Engineer: The target is a protein probably involved in Fe2+ transport, possibly just one domain of it.

Target sequence: MNKPLFLSKIKEGEEVEIVTINAGAQTTKRLADLGLTSGTKIKVLRKAISGPLEIRIRGSRLALGRGLANKITVKRYLVCATPN

Starting binder: SKKEELEERIEKLIEELEELIEELRKLGVESDIRFEEDPGMFKLFWKNNGKVEEIVVFLPDEDDDEEELEEWVKLLEEIVELAEEIIKEKKQ

Computed backbone of the complex, before any changes:
């Protein structure tokens, strides 16, 4: 029984890979147009305690609310193989 | 309600941003803002001093609480201030 990991739970500065986007069809399409699709690696730039999550994708800043971030599942990948 | 007040402030800030984008265009700054529905969102860009900056905002929806909406207002105010700074720079 593996618990899904939601983007809304990812801390500032962490890098993750998108697994699924469980939003409506239109939201999912719009995210895909921005390059946010299954398999995409992203970094959380900012996370306000009560405010939107900011990520960078293709050089654009993307702000999304916690509700939407809670509909996106992610997975962590091997950190020790990725120098920073 | 407080949530409705914050939503109205967000709408007003977006209207102001639209006006600022039009002003940027009048000053010769390549700039645009585009809105989409379902979900509510906008994408803006401006080309200032040869650099293109693109900002995408997925607007708050019914799931966002008052505390989150307050932070959305702050984010939008920062974007408005960025546009105003470019306008001020171009008028010098």
């Amino acid at each position: 029984m593996n618990k899904p990991l939601f983007l809304s739970k990812i801390k500032e500065g962490e890098e993750v890979e998108i697994v699924t986007i469980n939003a409506g069809a239109q939201t999912t399409k719009r995210l895909a147009d921005l390059g946010l699709t299954s398999g995409t690696k992203i970094k959380v730039l900012r996370k306000a305690i009560s405010g939107p999550l900011e990520i960078r994708i293709r050089g654009s800043r993307l702000a999304l609310g916690r509700g939407l971030a809670n509909k996106i599942t992610v997975k962590r990948y091997l950190v020790c193989a990725t120098p920073n | 309600s407080k949530k409705e007040e914050l939503e109205e402030r967000i709408e007003k800030l977006i209207e102001e941003l639209e006006e600022l984008i039009e002003e940027l265009r009048k000053l010769g700054v390549e700039s645009d803002i585009r809105f989409e529905e379902d979900p509510g969102m906008f994408k803006l860009f401006w080309k200032n001093n040869g650099k293109v900056e693109e900002i995408v905002v997925f607007l708050p929806d019914e799931d966002d609480d008052e505390e989150e909406l307050e932070e959305w207002v702050k984010l939008l105010e920062e974007i408005v201030e960025l546009a105003e700074e470019i306008i001020k720079e171009k008028k010098q």

Analyst: All structures and outcomes here are computed, and none is measured.

Engineer: What does Leu75 to Ile do, in the binder's second helix?

Analyst: Predicted binding is essentially unchanged. Either side chain rests against target Pro52, and the starting design remains the incumbent.

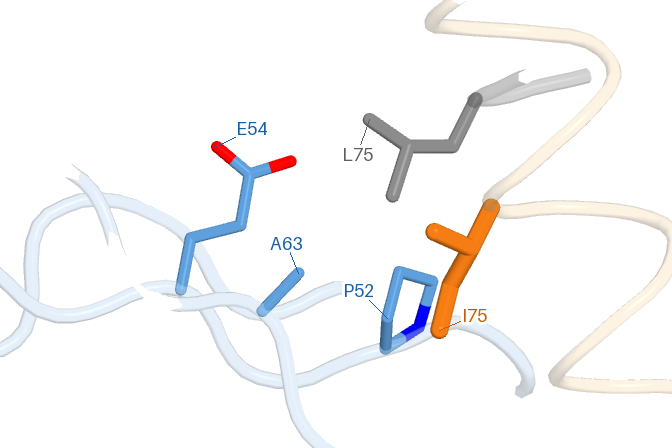
Leu75 to Ile near target Pro52, Glu54 and Ala63, with the old side chain gray, the new one orange and target residues blue. Only one of the repeated predictions is pictured each time, with dashes for its possible hydrogen bonds; a bond that most other predictions lack is treated as absent in the text.

Engineer: And Glu78 to Arg, in the same helix?

Analyst: That is predicted to improve binding greatly, and it becomes the incumbent. The glutamate has no lasting contact, whereas arginine forms a salt bridge with target Glu54 and lies against target Arg46. Its reach and charge seem to outweigh having another positive group nearby.

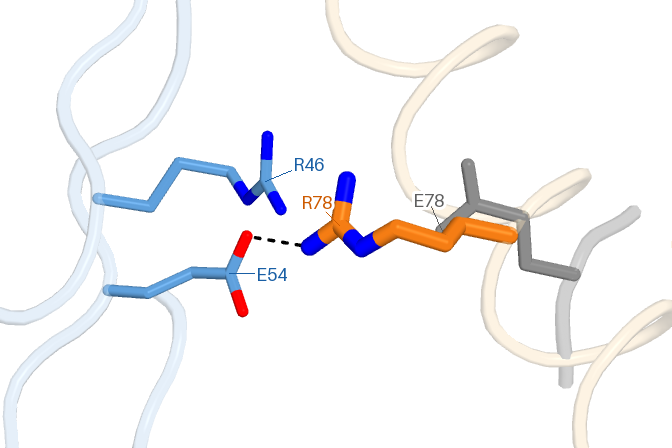
Glu78 to Arg, with target Arg46 and Glu54.

Engineer: What about Lys43 to Met, Glu67 to Ala, Glu71 to Ala and Arg78 to Lys together?

Analyst: This variant is a much poorer predicted binder. Lys78 holds neither of the arginine's partners, Ala71 loses target Ala48, and binder Glu68 loses its hydrogen bond to the target's Arg66 backbone. Positions 43 and 67 only graze the target either way. No single edit can be blamed.

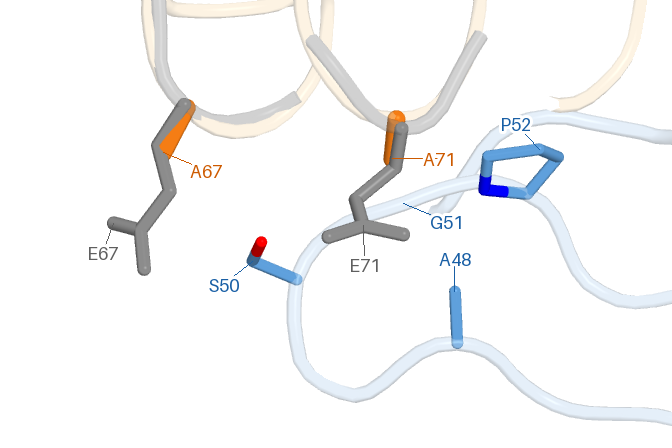
Glu71 to Ala and Glu67 to Ala, with target Ala48, Ser50, Gly51 and Pro52.

Engineer: Glu36 to Gln, on the first strand?

Analyst: Predicted binding holds level, so the incumbent stays. A salt bridge to target Arg30 becomes a hydrogen bond with packing, suggesting that the charge is dispensable.

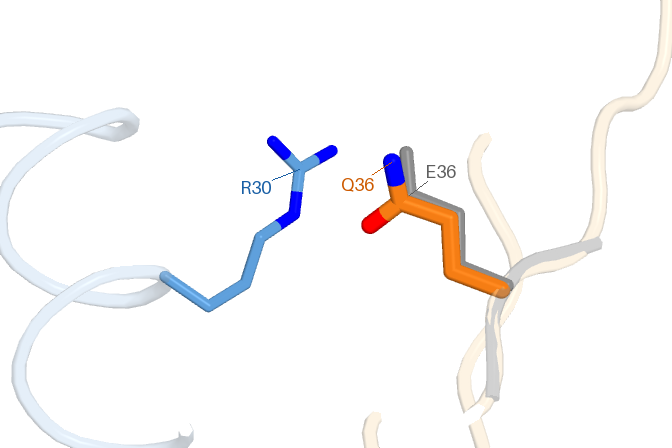
Glu36 to Gln, with target Arg30.

Engineer: How does Glu71 to Arg fare?

Analyst: It is predicted to impair binding severely. The glutamate sits against target Ala48 and Gly51, but with arginine the binder cannot be placed reliably. A long, positive side chain may fit poorly beside this loop on an already basic target.

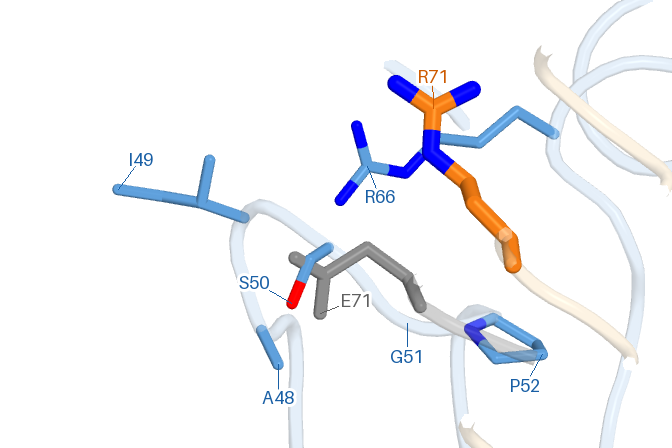
Glu71 to Arg, with target Ala48 through Pro52 and Arg66.

Engineer: Suppose we combine Glu53 to Asn, Glu68 to Gln, Glu71 to His and Arg78 to Glu?

Analyst: That gives a poorer predicted binder. Asn53 gives up a salt bridge to target Arg61, and Gln68 only brushes target Arg66. His71 hydrogen-bonds to the target's Ser50 backbone and Glu78 pairs with target Lys47, but these apparently do not repay the losses, which include Arg78's contacts.

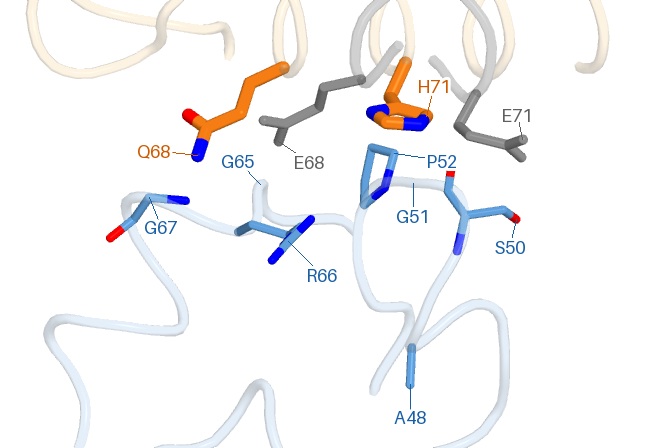
Glu68 to Gln and Glu71 to His, with target Ala48, Ser50, Gly51 and Arg66.

Engineer: What happens with the binder's Glu54 to Arg, on the third strand?

Analyst: The edit is predicted to improve binding and joins Arg78 in the incumbent. The backbone hydrogen bond to target Arg61 and the packing on target Ser60 persist, while the hydrogen bond to Ser60 disappears. These contacts do not explain the gain.

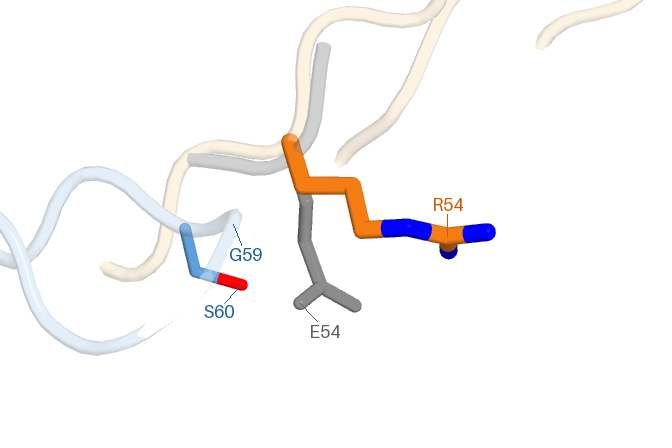
Binder Glu54 to Arg, with target Gly59 and Ser60.

Engineer: And Leu75 to Ala?

Analyst: It makes a far poorer predicted binder, with no dependable docking. In the incumbent, leucine covers target Pro52, Glu54 and Ala63. Since isoleucine is tolerated, the position probably needs nonpolar bulk that a methyl group cannot supply.

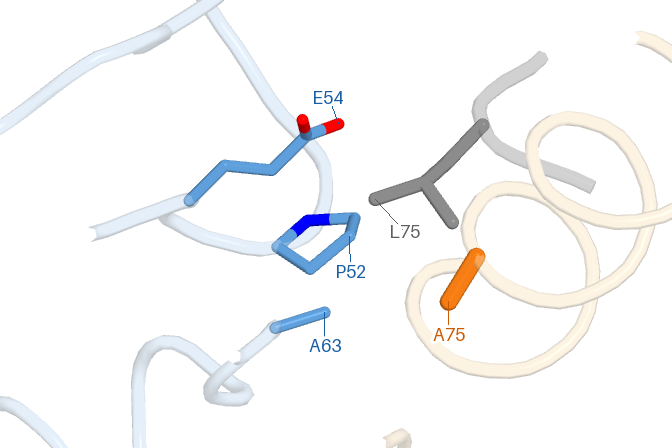
Leu75 to Ala, with target Pro52, Glu54 and Ala63.

Engineer: What about Asp38 to Tyr, in the loop after the first strand?

Analyst: That is predicted to impair binding sharply. Both side chains make only glancing contact, but their neighbors change: binder Glu36 and Glu37 lose their bonds to target Arg30, and binder Pro39 leaves target Thr27, gaining a backbone hydrogen bond to Arg30. The large ring may be unsettling the loop.

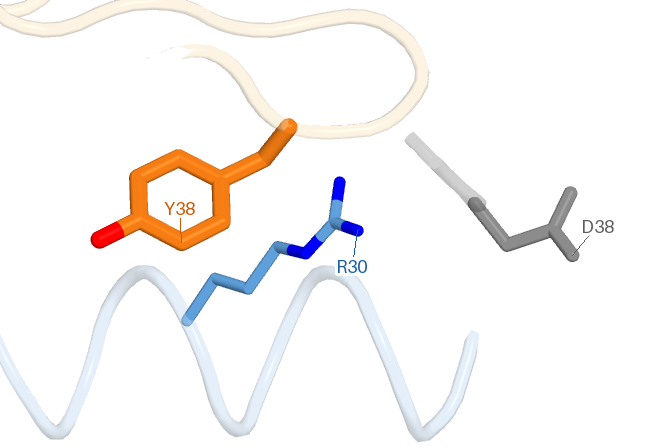
Asp38 to Tyr near target Arg30, with the old binder laid onto the new pose.

Engineer: How about Glu4 to Asp, Glu36 to Leu, Val56 to Ser and Leu82 to Glu?

Analyst: This is a better predicted binder, and all four edits enter the incumbent. Glu82 creates a salt bridge to target Arg61, while Leu36 packs on target Arg30 without one. Ser56 loses target Leu62 but keeps the backbone hydrogen bonds to Arg61 and Ala63 that pair the two proteins' strands. Asp4 has no steady partner, and Arg78 loses its bridge to target Glu54. The new charge pair may help, but its effect is not isolated.

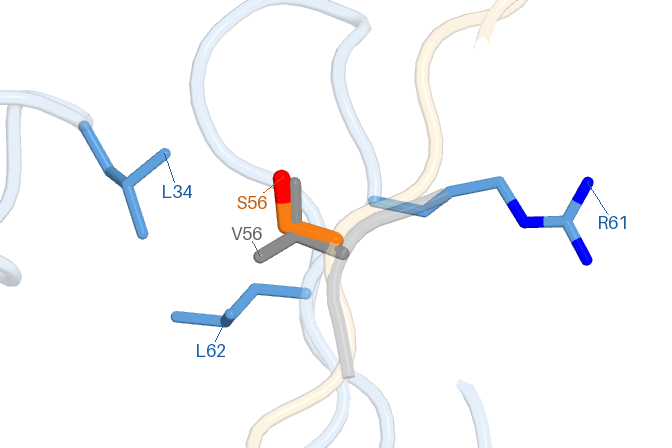
Val56 to Ser, with target Leu34, Arg61 and Leu62.

Engineer: Trp72 to Tyr, in the second helix?

Analyst: Predicted binding is about the same, and tryptophan stays. The smaller ring loses target Ala63 and Leu64 but still meets Pro52, which may be the contact that matters most here.

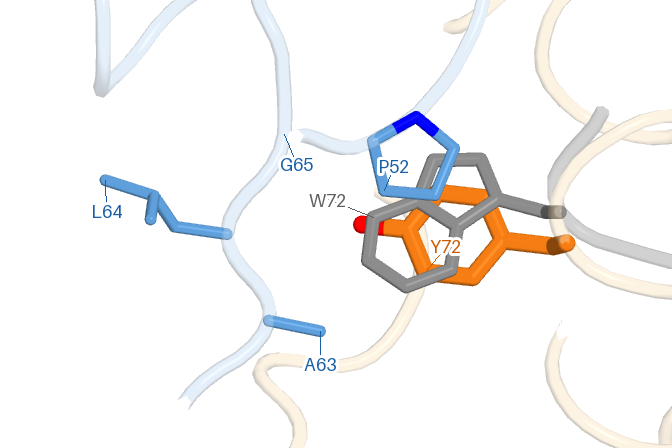
Trp72 to Tyr, with target Pro52, Ala63, Leu64 and Gly65.

Engineer: What comes of Phe58 to His, Asp65 to Gln, Glu68 to Trp and Arg78 to Gln?

Analyst: Together they are predicted to impair binding heavily, and no reliable complex emerges. Phe58, on the third strand, normally nestles among target Leu31, Leu34, Leu62, Leu64 and Leu68, an oily surface ill suited to polar histidine. That is a plausible cause, but the edits also remove Glu68's salt bridge to target Arg66 and the arginine lying on target Arg46.

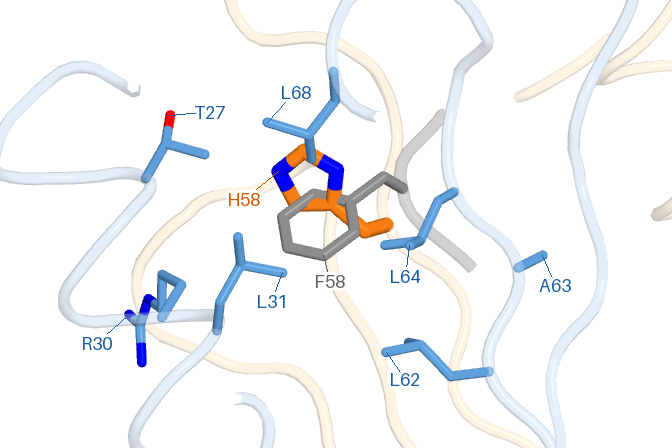
Phe58 to His, with target Arg30, Leu31, Leu62, Leu64 and Leu68.

Engineer: And the loop edit Glu37 to Pro?

Analyst: It makes no real difference to predicted binding and is not kept. A faint contact with target Arg30 becomes a backbone hydrogen bond, so the loop seems to accommodate proline's rigidity.

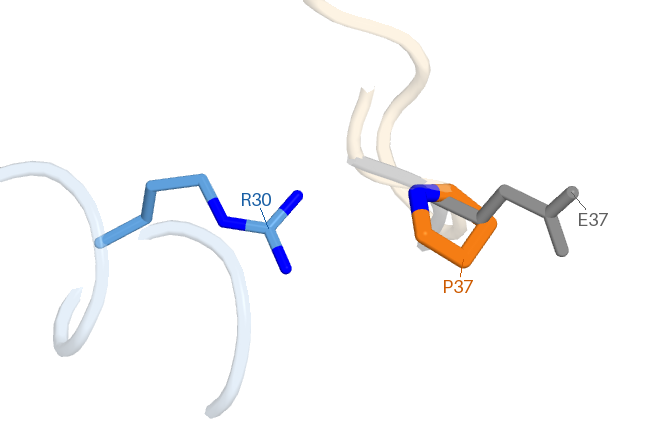
Glu37 to Pro, with target Arg30.

Engineer: What about Leu36 to Pro, Glu37 to Val, Glu68 to Arg and Leu75 to Ala?

Analyst: The result is a much poorer predicted binder whose placement is uncertain. Ala75 is already damaging alone and could suffice. In addition, Arg68 replaces the partner of target Arg66 with a like charge, and Pro36 may distort the strand beside target Arg30.

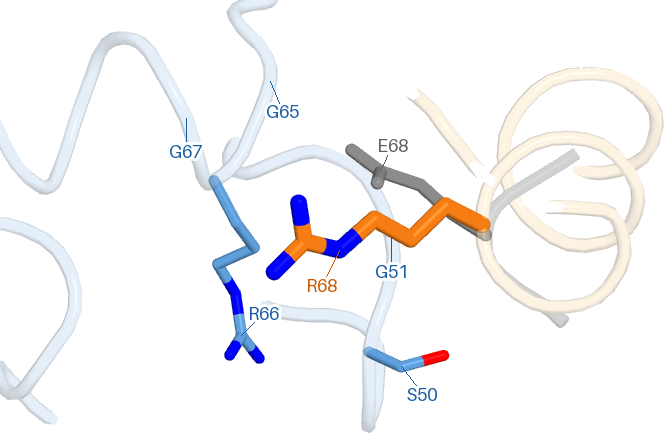
Glu68 to Arg, with target Ser50, Gly51, Gly65, Arg66 and Gly67.

Engineer: How do Glu7 to Phe, Glu53 to Lys, Glu67 to Lys and Trp72 to Tyr fare?

Analyst: They are predicted to impair binding. Lys53 loses the salt bridge to target Arg61, Lys67 loses the hydrogen bond to target Ser50, and binder Leu75 slips off target Pro52 and Ala63. Position 7 stays out of contact. Tyr72 is neutral alone, so the charge reversals are the likelier culprits.

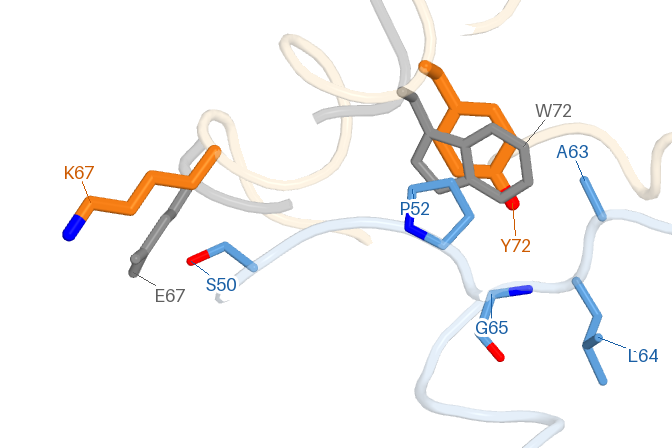
Trp72 to Tyr and Glu67 to Lys, with target Ser50, Pro52, Ala63 and Leu64.

Engineer: And Lys43 to Glu, Arg54 to Met, Glu68 to Asn and Glu71 to Asp?

Analyst: Predicted binding is comparable, so the incumbent stands. Asn68 trades the salt bridge to target Arg66 for hydrogen bonds to target Ser50, while Asp71 hydrogen-bonds to Ser50 and Gly51, perhaps compensating. Met54 preserves the backbone bond to target Arg61, and position 43 still only skims target Leu34.

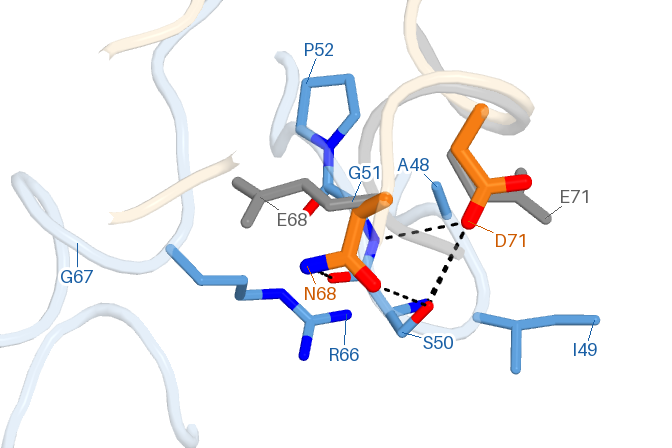
Glu71 to Asp and Glu68 to Asn, with target Ala48, Ser50, Gly51 and Arg66.

Engineer: Which design is best overall?

Analyst: The incumbent carrying Asp4, Leu36, Arg54, Ser56, Arg78 and Glu82. It is a far better predicted binder than the start, with a confidently modelled interface.

Its sequence: SKKDELEERIEKLIEELEELIEELRKLGVESDIRFLEDPGMFKLFWKNNGKVERISVFLPDEDDDEEELEEWVKLLERIVEEAEEIIKEKKQ

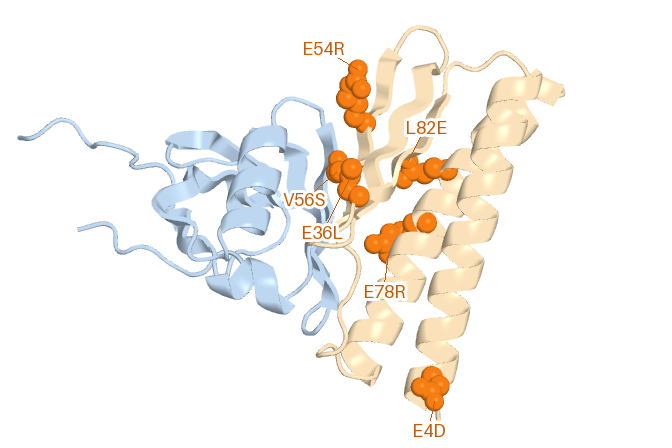
The final complex, with the target pale blue, the binder pale orange and side chains that differ from the start as orange spheres.

Engineer: What does this target want from a binder?

Analyst: The predictions favor a binder strand whose backbone, at positions 54, 56 and 58, pairs with target Arg61 and Ala63, setting Phe58 among the target's leucines. Target Pro52 suits an aromatic at binder position 72 and a bulky aliphatic at 75, while target Arg30 accepts acidic, polar or nonpolar partners at 36.

Around that core, they favor arginine at binder positions 78 and 54, acids at 53 and 82 facing target Arg61, and acidic or small hydrogen-bonding residues at 67, 68 and 71 near target Ser50 and Arg66, though much of this rests on combined edits. They argue against alanine at 75, arginine at 71 and tyrosine at 38, and less certainly against a polar ring at 58 or positive charge at 53, 67 and 68.